User: The target is an Inovirus Gp2 family protein from Aliidiomarina, or possibly one domain of it, and the binder is an 86-residue minibinder.

Target: MNKRLAANRNLNLHYEPTYKGFACNQSQGPLIVEYLDANLSVMNGALNDHPRTLVVRIDLLFPRFYQCDDDNSVITRFIEKLRYCINVDCRQRRANGARVHDTRLRYIWCREETDESNGHYHMLLFVNRDTYFQLGNFQSFDKGLAGMINTAWAYALKLEHWNAIGTVNFPENPLYHLQEGSPDFAQVFQDVFYRASYLAKAKTKTYGNRYRSFGVSQI

Starting binder: QYLLDPDTPLTPEEILERFRRAFEVYLEEHPSREYARAYRRALPAMERVAGSGDNSRAAKERLIRLILELFEEVDRIAEEQRRRRQ

What is the site like?

Expert: The target presents His161, Trp162 and Asn163 on a helix, with loops supplying Leu61, Arg64, Gln139 through Asp142, Ile165 and Gly166. All structures and outcomes here are computed, with no experiment behind them.

User: What does V25T do, in the binder's first helix?

Expert: Computed binding goes down sharply. Threonine rests against the target's Gln139 as valine does, though binder Arg21 loses touch with that residue. The contacts hardly explain so large a drop; perhaps a hydroxyl suits this spot less than a methyl.

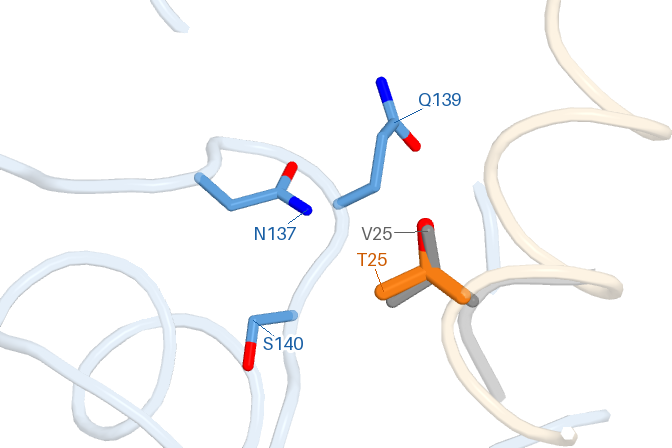
V25T near target Asn137, Gln139 and Ser140, with the old side chain gray, the new one orange and target residues blue. Here and below, any dashes link polar atoms that lie close in one sampled model; the text counts only contacts that most of the models share.

User: And Y2T/Y26F/R82H?

Expert: It scores far below the incumbent, still the starting design. No reliable pose emerges, so only the old contacts are known. The binder's Tyr2 lies across target Leu61, Pro63, Arg64, Gly166 and Thr167, Tyr26 meets His161 and Trp162, and Arg82 grazes Glu160. Losing a ring or a hydroxyl could matter, but this step cannot separate the edits.

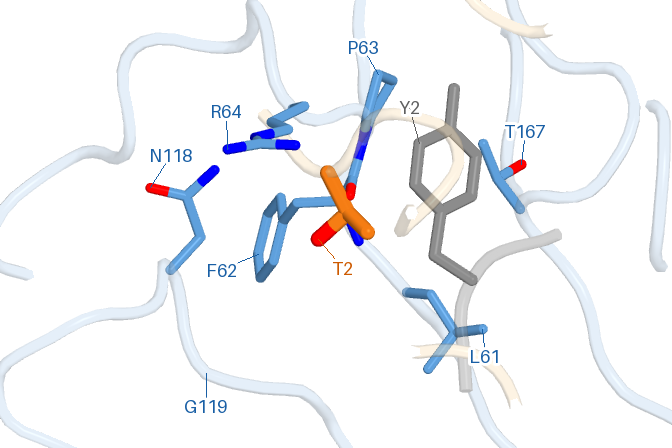
Y2T, laid onto the earlier design's pose, near target Leu61, Pro63 and Arg64.

User: What about F71R, in the third helix?

Expert: Computed binding goes up, making this the incumbent. Arginine keeps phenylalanine's contact with target Trp162 and Asn163 and adds a hydrogen bond to Asn163. A long side chain with a polar tip plausibly suits a ring beside an amide. Binder Ala22 and Val25 also gain contact with Gln139 and Ser140 respectively, while Arg21 slips off Gln139.

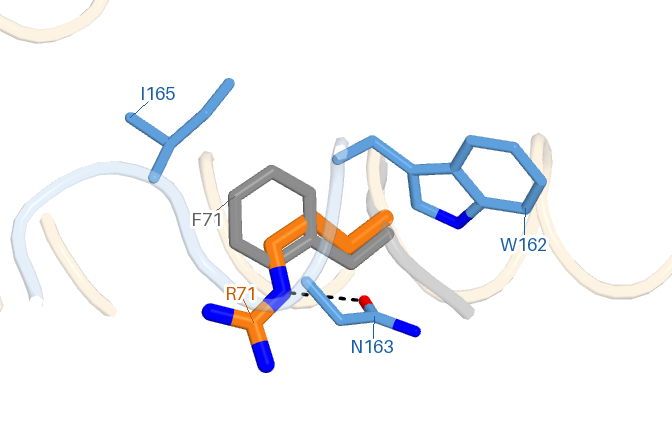
F71R beside target Trp162, Asn163 and Ile165.

User: How does F23L/V25T/H30F fare?

Expert: It lands far below the incumbent. Binder Phe23 sits against target Trp162 and Ile165, whereas leucine only brushes Ile165. Thr25 lacks valine's contact with Ser140, and Phe30 touches Asp142 without histidine's hydrogen bond. V25T is costly alone, but its share here is unknown.

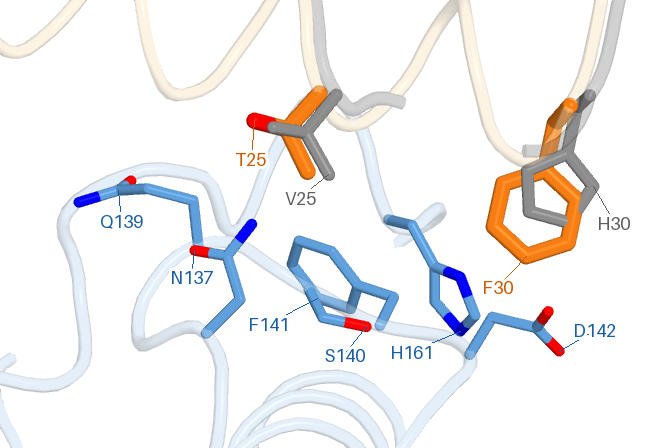
V25T and H30F near target Gln139, Ser140, Asp142 and His161.

User: What happens with Y2A, in the N-terminal loop?

Expert: Computed binding goes down. Of tyrosine's broad footprint on the target, alanine retains only Leu61. Binder Leu3 gains a backbone-to-backbone hydrogen bond with Gly166, apparently too little to replace the ring.

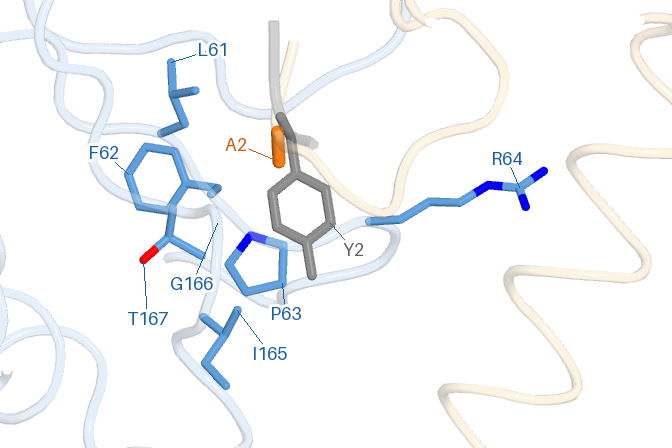
Y2A near target Leu61, Pro63, Arg64 and Gly166.

User: And L4F/A22Q/R71V?

Expert: This scores below the incumbent. In the binder, Phe4 skims target Arg64, as leucine does, and also Ile165. Gln22 keeps alanine's partners, reaches Phe141 and hydrogen-bonds to the Gln139 and Gly166 backbones. The shorter Val71 gives up Trp162 and the hydrogen bond to Asn163. That loss may outweigh the gains, though no edit is isolated.

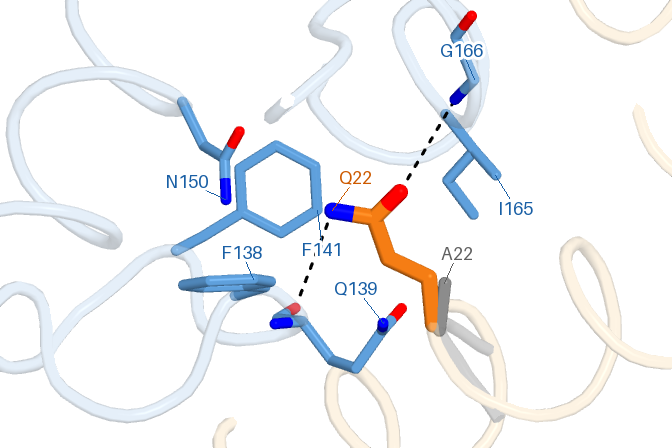
A22Q among target Gln139, Phe141, Ile165 and Gly166.

User: What does D5Y do?

Expert: Computed binding goes down steeply. Tyrosine keeps aspartate's contact with target Arg64, reaches Glu116 and Ser117, and hydrogen-bonds to the Phe62 backbone. However, binder Tyr2 loses Arg64, Leu3 loses Gly166 and Val25 loses Ser140. The ring may displace its neighbours, and it removes a negative charge beside Arg64.

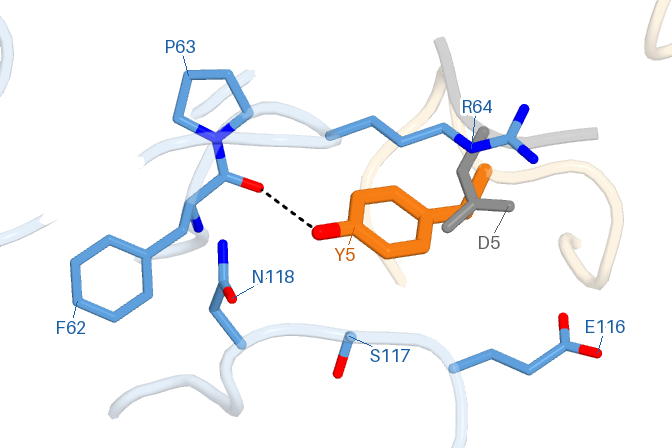
D5Y near target Phe62, Arg64, Glu116 and Ser117.

User: How about Y2S/V25T/Y35K?

Expert: The variant scores far below the incumbent, and its placement is too uncertain to read contacts from. It removes the binder's Tyr2 ring, alters Val25 beside target Gln139 and Ser140, and puts a charge where Tyr35, in the second helix, meets Trp162. Any of these could contribute.

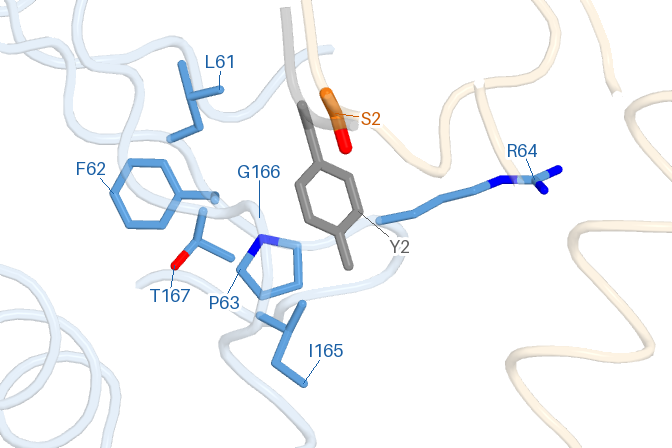
Y2S near target Leu61, Pro63, Arg64 and Thr167.

User: What comes of Y2A/F19W/R71Q?

Expert: Computed binding goes up, and the incumbent now carries all three edits. The binder's Ala2 only grazes target Leu61, Phe62 and Gly166, while Leu3 again bonds to the Gly166 backbone. Trp19 meets Ile165 as phenylalanine does, with a larger ring. Gln71 keeps Trp162 but lets go of Asn163. Since Y2A alone scores below its parent, the gain presumably involves the other edits, but the contacts do not show how.

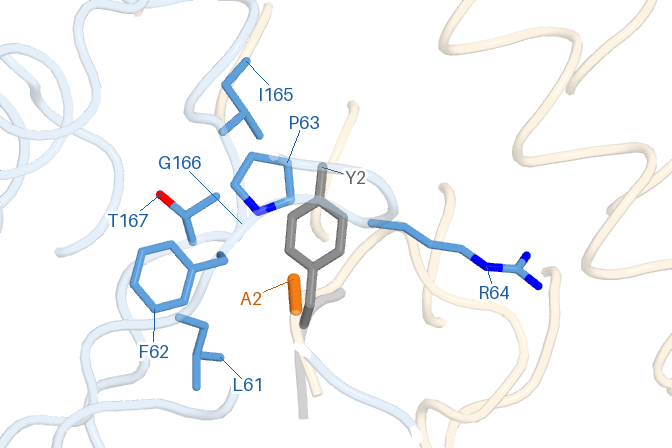
Y2A near target Leu61, Phe62 and Gly166.

User: And E61D, in the third helix?

Expert: Computed binding holds about level, so the incumbent stays. Binder Glu61 has no stable partner on the target, while aspartate forms a salt bridge with Arg64. Such a pair may gain little over contact with water.

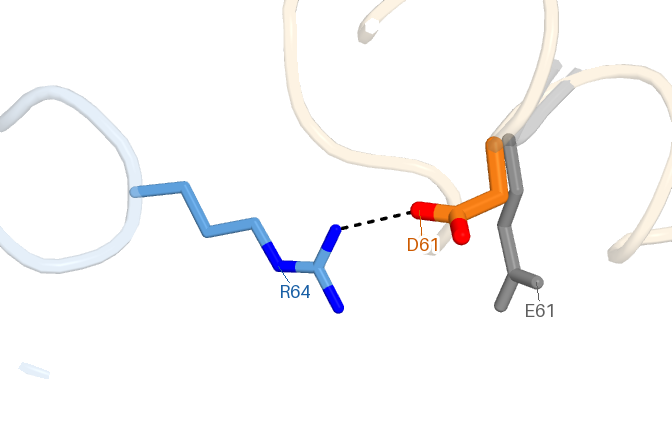
E61D with target Arg64.

User: What about Q1R/A22G/H30F?

Expert: It falls far below the incumbent, with no dependable pose. Beforehand, binder Gln1 brushes target Leu61, Ala22 sits against Gln139 and Ile165, and His30 hydrogen-bonds to Asp142. Glycine removes a contacting methyl and tends to loosen helices, a possible but untested cause.

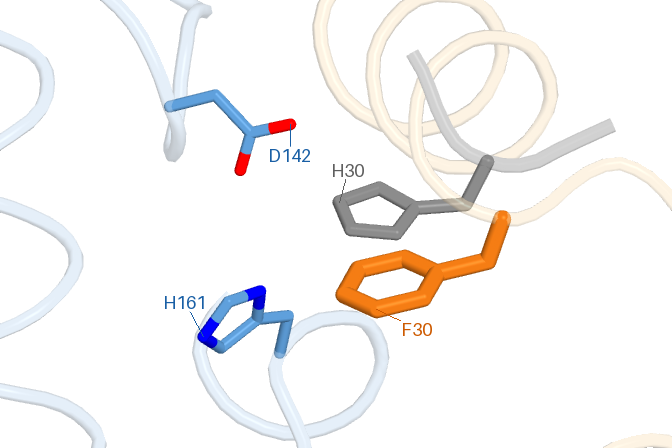
H30F, laid onto the earlier design's pose, near target Asp142 and His161.

User: And Q1R alone?

Expert: Computed binding is essentially unchanged, and the edit is not kept. Arginine trades glutamine's faint touch on target Leu61 for a salt bridge with Glu116, perhaps worth little at a mobile chain end.

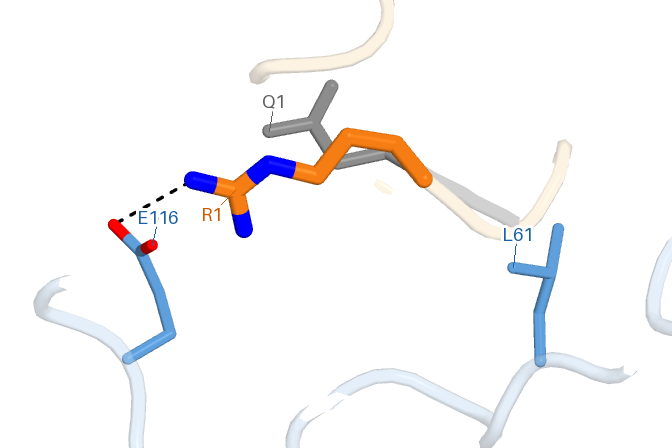
Q1R near target Leu61 and Glu116.

User: How does Q1R/H30F/V74L do?

Expert: It scores about even with the incumbent, which stays. Binder Arg1 again pairs with target Glu116. Phe30 swaps histidine's hydrogen bond for contact with Phe141, Asp142 and His161, and Leu74 meets Trp162 as valine does. Gln71 gains backbone hydrogen bonding with Trp162, while Ala22 loses Gln139 and Val25 loses Ser140. With Q1R and H30F tolerated here, suspicion for the earlier drop falls on A22G.

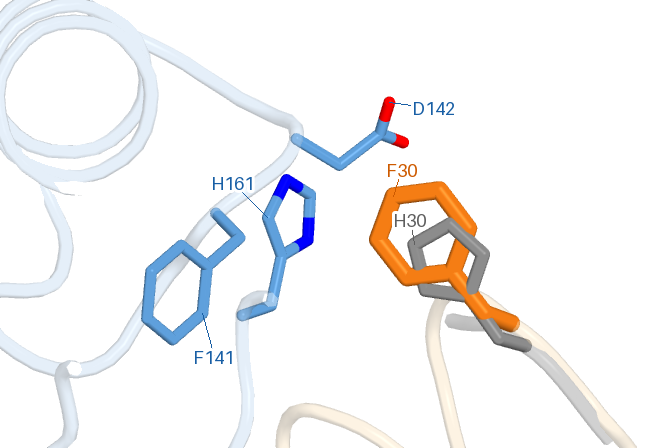
H30F beside target Phe141, Asp142 and His161.

User: What does A2Y/A22S/Q71F give?

Expert: Computed binding goes down by a large margin. Binder Tyr2 regains its broad footprint, but Leu3 loses its backbone bond to target Gly166. Phe71 touches Asn163 as well as Trp162. Ser22 keeps alanine's partners, yet places a hydroxyl near nonpolar Ile165. That may be unfavorable, though the edits cannot be told apart.

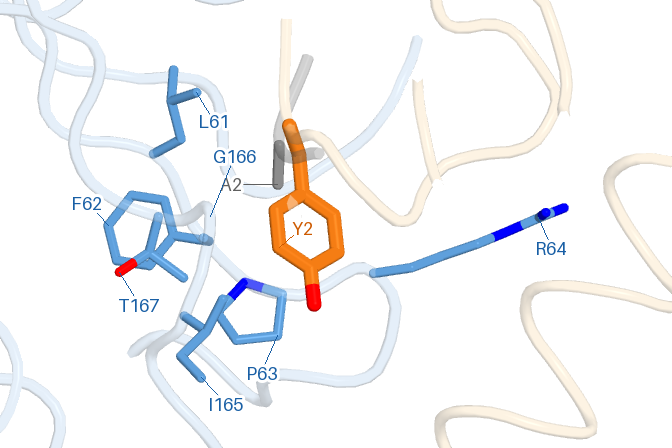
A2Y near target Leu61, Pro63, Arg64, Gly166 and Thr167.

User: And R21Q, in the first helix?

Expert: Computed binding barely moves, and the incumbent stands. Both side chains only skim target Gln139, suggesting a peripheral position. Binder Glu61 picks up a salt bridge with Arg64, to no evident benefit.

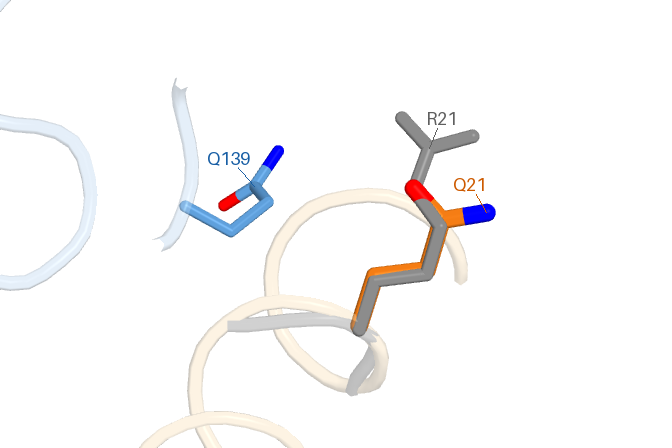
R21Q near target Gln139.

User: Which design is best overall?

Expert: The incumbent carrying Y2A/F19W/F71Q relative to the start. Its computed binding is far above the starting design's, and its interface is predicted with confidence.

Final binder: QALLDPDTPLTPEEILERWRRAFEVYLEEHPSREYARAYRRALPAMERVAGSGDNSRAAKERLIRLILELQEEVDRIAEEQRRRRQ

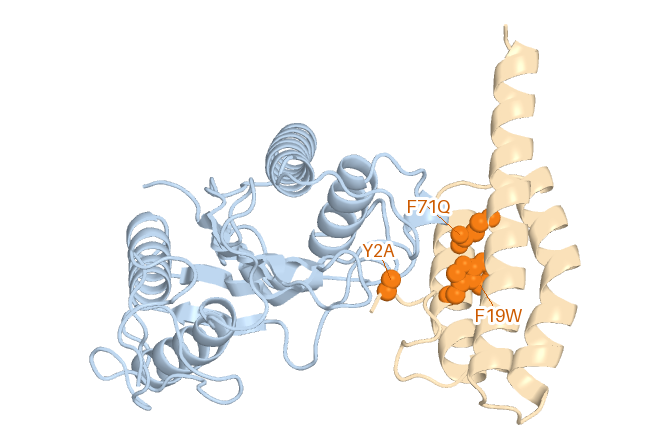
The final complex, with the target pale blue, the binder pale orange and side chains differing from the start as orange spheres.

User: What does this target want from a binder?

Expert: The predictions favor surrounding target Trp162 with aromatic binder residues at 23, 26 and 35 and nonpolar ones at 74 and 78. They favor a long polar side chain at 71, with Asp75 hydrogen-bonding to Trp162 and Asn163. Target Ile165 is covered by rings at 19 and 23 and by Ala22.

Along the target's 139–142 loop, the best design uses Val25 for packing and Glu29 and His30 for hydrogen bonds, though Phe30 can be tolerated. Binder Leu3 pairs with the Gly166 backbone when position 2 is alanine, a swap that pays only alongside other edits.

The predictions argue against Thr25 and Tyr5 and, less certainly, against replacing Ala22 or shrinking Phe23. Added salt bridges to target Arg64 or Glu116 bring no clear predicted gain.